# Fitting a minibinder to muconolactone delta-isomerase

The site on this Pseudomonas muconolactone delta-isomerase posed a mixed chemical problem. Its helices, strands and loop set greasy side chains among charged ones, and a binder had to cover the former without stranding polar groups away from water.

Target sequence: MTFQRRSNSKPRFTVMRSFAIALTATLTFSLANAAFAAQQLPKVPTTKIIAIGSLTPTATPDAVSAVLPEEVRETVKLSLAGKIEQWNVRTDKSGVVFVLNVTDVSEARDMFAKMPLDKAGLMTFEFIPVGPLSPLALLLDQPAH

Starting binder, 69 residues: MEPLPLSRRERRRLRRMLRQTERQFEELARAGRFDKAYFAYDWALGIARFIGEDPDAVEEAFEEVLREV

Modelled complex:
């Protein structure tokens, strides 16, 4: 005679409730923080665009050197047209950073899509719209004593 | 390739960009970042040729810093 006991071992419902409650509380806290941050600072106007250029994986020194004379010429034309505030060579990888005197990301993309290195598939750009630091603007607006 | 006609202000701006790029290839070379130093050097050569400055002077500056490292 073999006694078969059927034992119902149920997962602890408390563990599943606690996990769901913790996840919900985290989401609501994050949303409240985002709304609070948006209320504290005025909207910052875009006054410059940062263009961050990186060589592509297919870029070889020979391919870049063959295109770079024309690239520099076109970059200088943009600078003379007042489109470039500053440029720097990157120190973390082979590439360049431009500070552009444009406020529309679409314009910045169109300008750089025409550039020889970009057309040759040797460089890509990321465009970051930027403006003045908002807390400094609040200090400038405070009444003097 | 003939340089574009430049105003005095435009020439000063482009010469400042050249000197800044030269400082960068020197700093990169002294830091042992030679592939990046050569990239910055190629940019400096292009600017010098475009504005009608002697590219041999840019080459001498780069060779001098390479001898130091």
């Amino acid at each position: 005679m073999t006694f078969q006991r059927r034992s119902n071992s149920k997962p602890r419902f408390t563990v599943m409730r606690s996990f769901a409650i913790a996840l919900t509380a985290t989401l609501t806290f994050s949303l409240a923080n985002a709304a609070f941050a948006a209320q504290q600072l005025p909207k910052v106007p875009t006054t410059k665009i940062i263009a961050i250029g990186s060589l592509t994986p297919t870029a070889t020194p020979d391919a870049v050197s063959a295109v770079l004379p024309e690239e520099v010429r076109e970059t200088v034309k943009l600078s003379l047209a007042g489109k470039i505030e500053q440029w720097n060579v990157r120190t973390d990888k082979s590439g360049v950073v431009f500070v552009l005197n444009v406020t529309d990301v679409s314009e910045a993309r169109d300008m750089f899509a025409k550039m020889p290195l970009d057309k040759a598939g040797l460089m890509t750009f990321e465009f970051i719209p930027v403006g003045p630091l908002s807390p400094l603007a609040l200090l400038l607006d405070q009444p003097a004593h | 390739m003939e340089p574009l006609p430049l105003s005095r202000r435009e020439r000063r701006r482009l010469r400042r960009m050249l000197r800044q790029t030269e400082r960068q290839f020197e700093e990169l070379a002294r830091a042992g970042r030679f592939d990046k130093a050569y990239f910055a050097y190629d940019w400096a050569l292009g600017i010098a040729r475009f504005i009608g400055e002697d590219p041999d002077a840019v080459e001498e500056a780069f060779e001098e810093v390479l001898r130091e490292v």

Structures and binding changes were all computed, and none was checked by experiment. The starting design, which had no reliable modelled pose, served as the first lead. Every mutation below was made in the binder.

## The faces of the two helices

Step 1 was M17→L + W43→H, and predicted binding went down. Helix 1 exchanged one nonpolar residue for another, while helix 2 traded a large indole for a smaller, more polar ring. Neither design docked convincingly, so contacts offered no explanation.

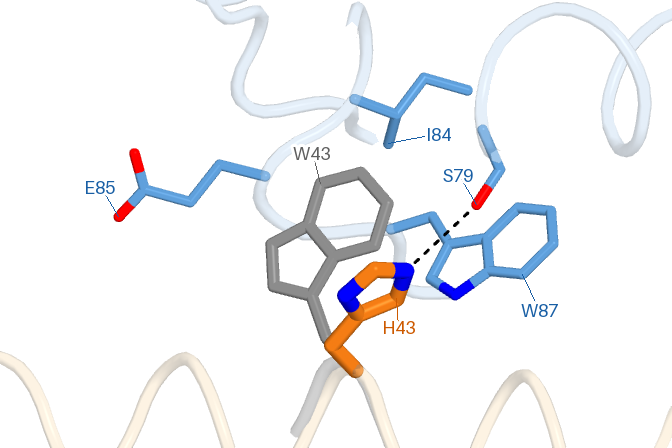
W43→H near target S79, I84, E85 and W87, with the old binder overlaid on the new pose; close-ups show old side chains gray, new ones orange and target residues blue. Only one of the repeated predictions is pictured each time, with dashes for its possible hydrogen bonds; the discussion ignores those that don't recur across predictions.

Against the current lead, step 2's Q24→L + A40→T lost on predicted affinity. It made helix 1 greasier and put a β-branched hydroxyl residue in helix 2, but the pose remained uncertain. The start was kept.

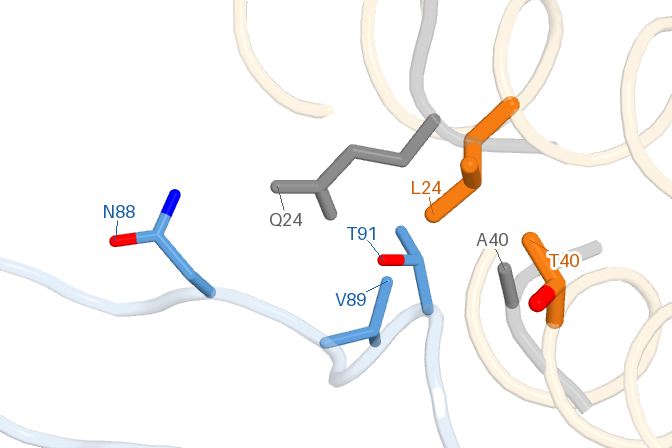
Q24→L + A40→T with target N88, V89 and T91.

Computed affinity following step 3, M17→K + K36→L, turned out far higher, and a credible pose appeared. On helix 1, K17 lay against target W87 and hydrogen-bonded to its backbone. On helix 2, L36 packed against the target's T91, K93 and S94 loop. Lysine suited a strand edge by offering both a hydrocarbon stem and a donor tip, while leucine may have removed repulsion from target K93. Both mutations were carried forward, with the credit undivided.

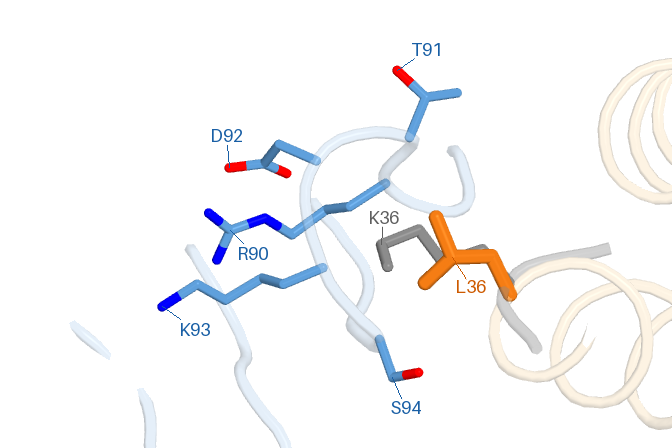
K36→L beside the target loop from R90 to S94.

Step 4 put L6→F + L36→F to the target: a probable large impairment. F6, in the binder's N-terminal loop, still met target L80, and F36 added target D92 to its loop contacts. However, binder D42 lost its packing with target S65, and binder W43 lost target F98. The bulkier rings may have shifted helix 2.

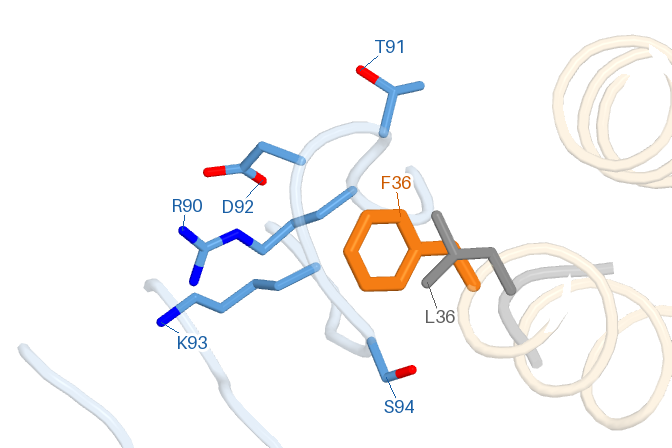
L36→F with target R90, T91, D92, K93 and S94.

## The N-terminus and the end of helix 2

Step 5 brought M1→E + Q24→M, which left predicted binding about the same. M1 had rested on target R73, whereas E1 only grazed it despite the complementary charge. M24 covered target V89 as glutamine had, and binder I47 gained packing on target W87. The lead stayed.

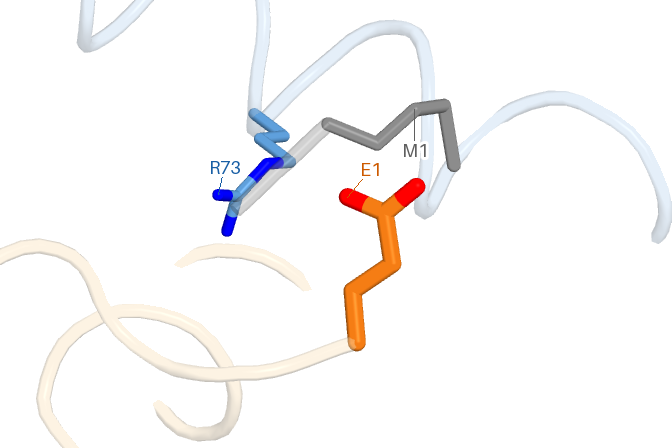
M1→E near target R73, with the old binder overlaid on the new pose.

In step 6, the M1→S + E2→P variant was predicted to bind more strongly than the current lead, and replaced it. The contacts did not explain this. Position 1 gave up target R73, position 2 had no stable partner before or after, and binder W43 lost target F98. Proline might have stiffened the tail, but that was only a guess.

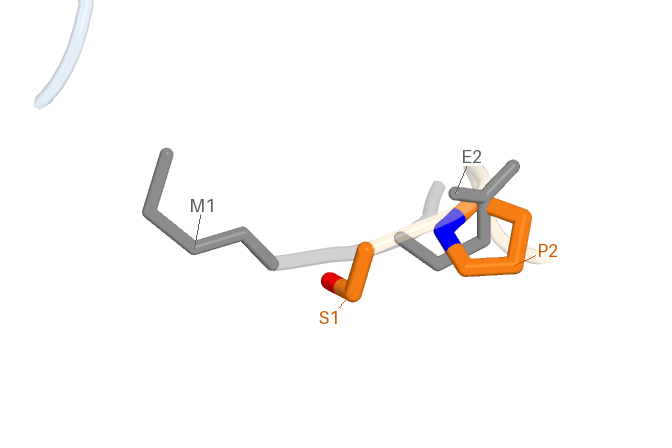
M1→S + E2→P, with the old binder overlaid on the new pose and no target residue near enough to draw.

For step 7, Q24→L + F50→A, the predicted direction was sharply downward. The pose became unreliable. Q24 had contacted target V89, and F50 on helix 2 had covered target R73, V76 and L80. Alanine probably left too little side chain for that patch, although L24 had also featured in step 2's loss.

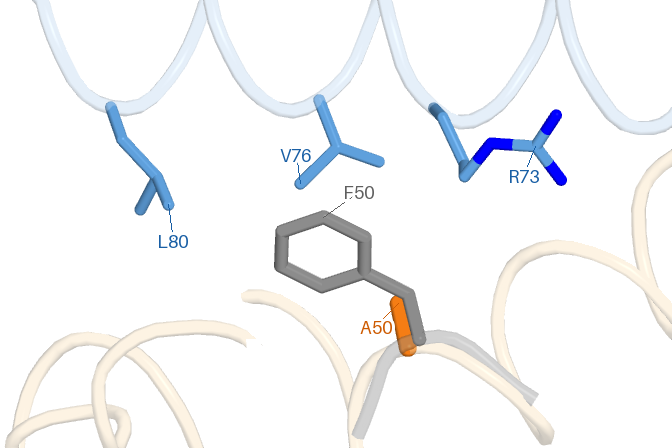
F50→A with target R73, V76 and L80, the variant overlaid on the earlier pose.

Step 8's R49→P + F50→V roughly tied the current lead on modelled affinity and was dropped. Position 49 lost a glancing contact with target P69, and V50 retained only target V76. The binder's S1, P2 and L4 now engaged target R73, perhaps using room vacated by the ring. Against that, binder Q24, F39 and W43 lost target V89, V96 and E71, respectively, and proline may have strained the helix.

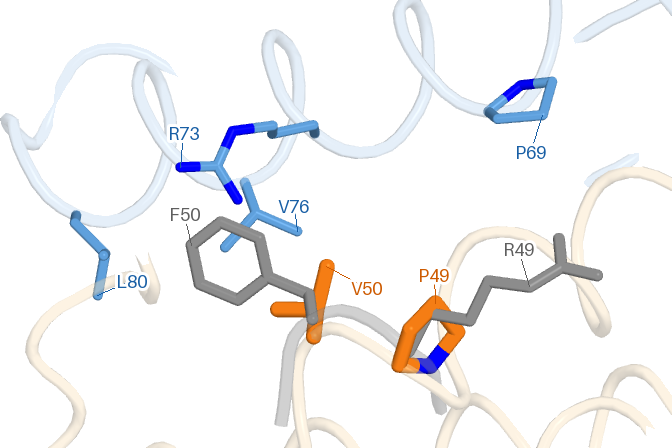
R49→P + F50→V with target P69, R73, V76 and L80.

## The strand edge and the middle of helix 2

Predicted affinity after step 9, K17→A + Q20→K, came out far lower. A17 still touched target W87 but could not hydrogen-bond to it through its side chain. K20 took over that backbone bond, where Q20 had merely brushed target N88. New hydrogen bonds also formed to the backbone of target E85 and V89 and to target S94, yet binder W43 lost target W87. Extra polar contacts apparently could not replace the original arrangement.

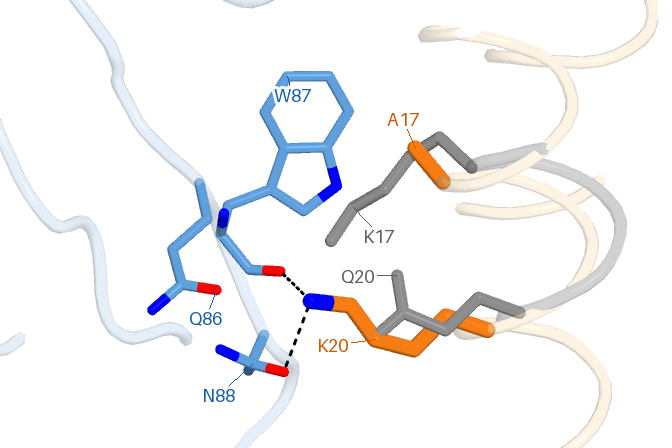
K17→A + Q20→K along target Q86, W87 and N88.

Step 10, A40→V + I47→L, was a probable wash in the predictions, so the lead stayed. V40 sat on target V89 as alanine had. L47 packed against target V72, where isoleucine had only skimmed V72 and W87. Meanwhile binder F39 exchanged target V89 for M123, and binder W43 lost target E71, so gains and losses may have cancelled.

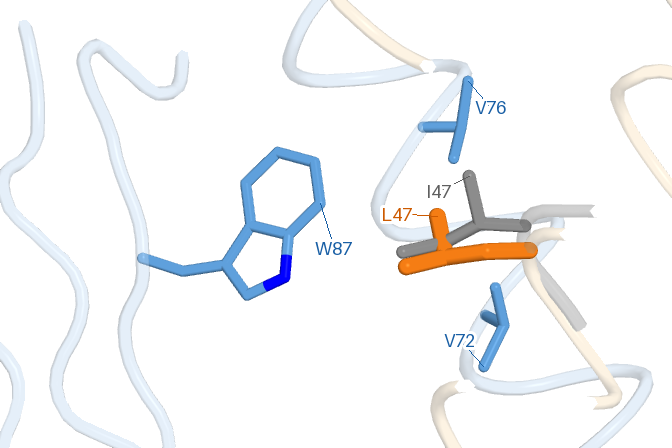
I47→L with target V72, V76 and W87.

Then came E10→P + D42→S in step 11, which badly hurt predicted binding. Position 10 nearly lost its packing on target L80, and proline risked disturbing helix 1. S42 retained target L68 but lacked aspartate's hydrogen bond to target S65. Either change could have been responsible.

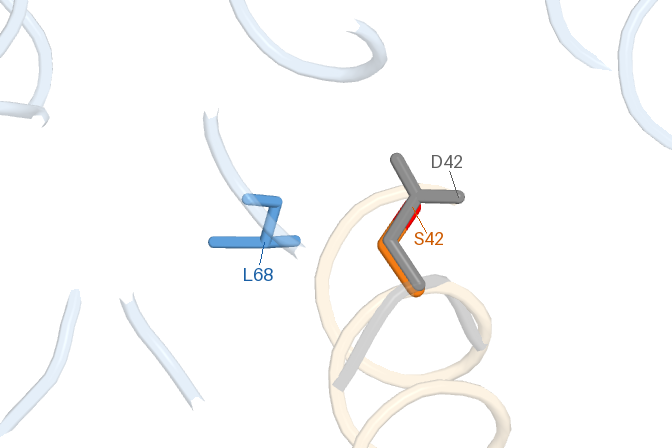
D42→S beside target L68, with the old binder overlaid on the new pose.

The step 12 variant, Q20→R + D42→E, was modelled as binding less strongly than the current lead. R20 only brushed target Q86 and N88. E42 preserved the charge and the contact with target L68 but missed the bond to S65, suggesting that side-chain length mattered. New packing between binder F39 and target L68 did not compensate.

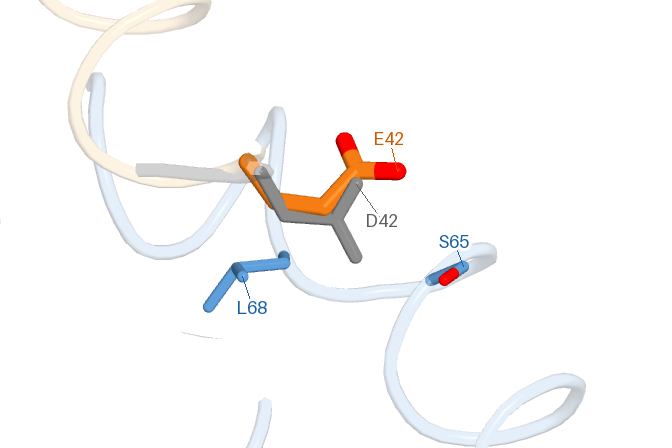
D42→E with target S65 and L68.

With K17→M + D42→E in step 13, computed binding fell steeply. Methionine still lay on target W87 but had no donor for its backbone, and E42 again missed target S65. Binder Q24, Y38 and F39 gained contacts with target V89, P61 and M123, respectively, which seemingly did not make up for the lost bonds.

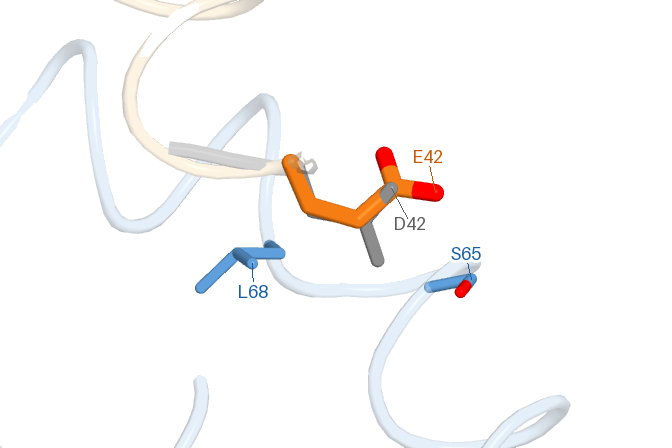
D42→E next to target S65 and L68.

Against the current lead, step 14's K17→M + G46→L lost heavily on predicted affinity. No dependable pose survived. Methionine again removed the donor to target W87, but it had allowed a pose in step 13. That cast suspicion on L46, which probably crowded the spot where helix 2's glycine had just touched target V72.

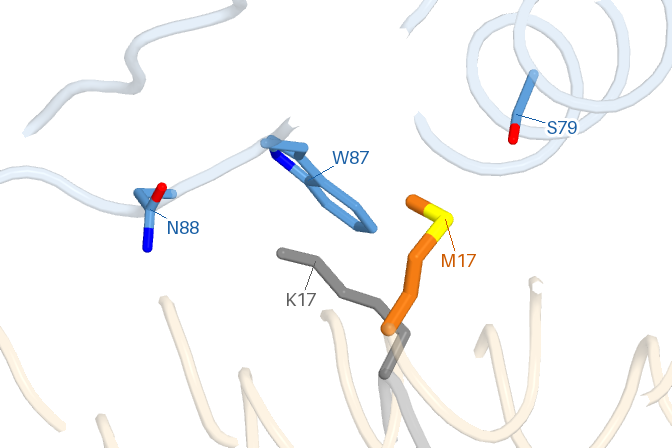
K17→M with target S79, W87 and N88.

## The target's helical face

Predicted affinity following step 15, I47→L + F50→V, turned out far higher, and both mutations were kept. L47 settled onto target V72, while V50 held target R73 and V76 but released L80. The binder's S1 and L4 packed on target R73, and the P2 backbone hydrogen-bonded to it, although binder W43 lost target E71.

Each mutation had already appeared in a tie. Either they worked together, with leucine improving the fit and valine admitting the tail, or their earlier partners, P49 and V40, had masked a benefit.

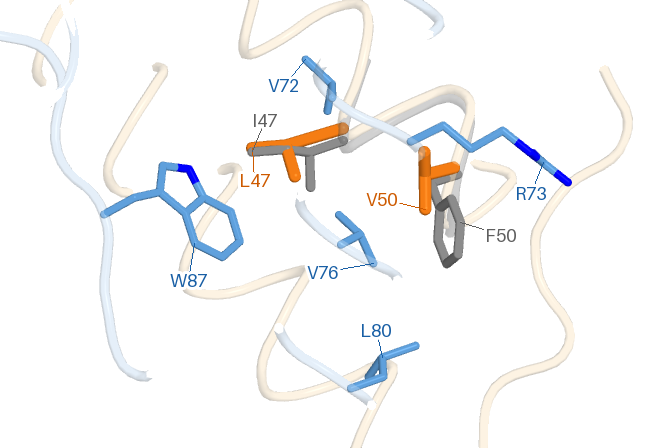
I47→L + F50→V with target V72, R73, V76, L80 and W87.

Step 16 tried E10→D + Q20→P: a probable large impairment to modelled binding. D10 still packed on target L80, and P20 lost only a faint contact with target N88. Those changes explained little, but proline in the middle of helix 1 plausibly distorted it, and aspartate also favors helices less than glutamate.

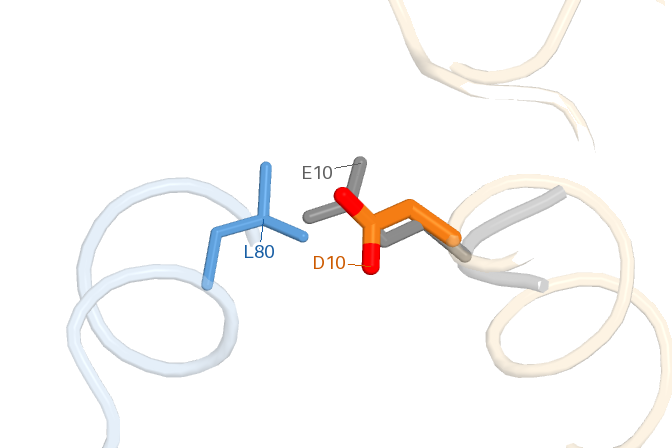
E10→D beside target L80.

## The interface as a whole

The best design was step 15's, which had a confidently modelled interface and was predicted to bind far better than the start. It carried M1→S + E2→P + M17→K + K36→L + I47→L + F50→V.

Final binder: SPPLPLSRRERRRLRRKLRQTERQFEELARAGRFDLAYFAYDWALGLARVIGEDPDAVEEAFEEVLREV

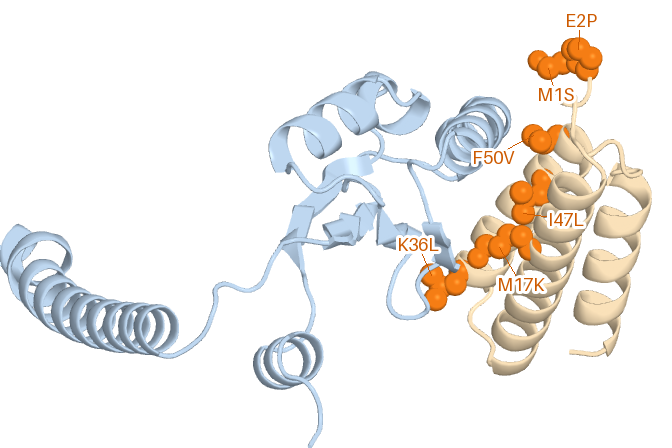
The final complex, with the target pale blue, the binder pale orange and side chains that differ from the start as orange spheres.

The predictions favored a nonpolar core on helix 2. The binder's aromatic F39 covered target L55, V64, V89, G95 and V96, while its W43 spanned target L68, V72, T75, W87, V89, V96 and F98. Moderately sized aliphatic residues suited the surroundings: binder L36 on the target loop, L47 on target V72, and V50 on target R73 and V76. The binder's tail lay along target R73, with S1 hydrogen-bonded to target E70, and binder L6 and E10 covered target L80.

Around that core, the models preferred precisely placed polar groups: lysine at binder position 17 for the target W87 backbone, and aspartate at 42 for target S65. Binder R13 added a hydrogen bond to target S79.

Since mutations always came in pairs, the cautions remained inferences. The predictions argued against replacing K17 or D42, adding bulk at 46, placing rings at both 6 and 36, trimming 50 to alanine, or putting proline in helix 1.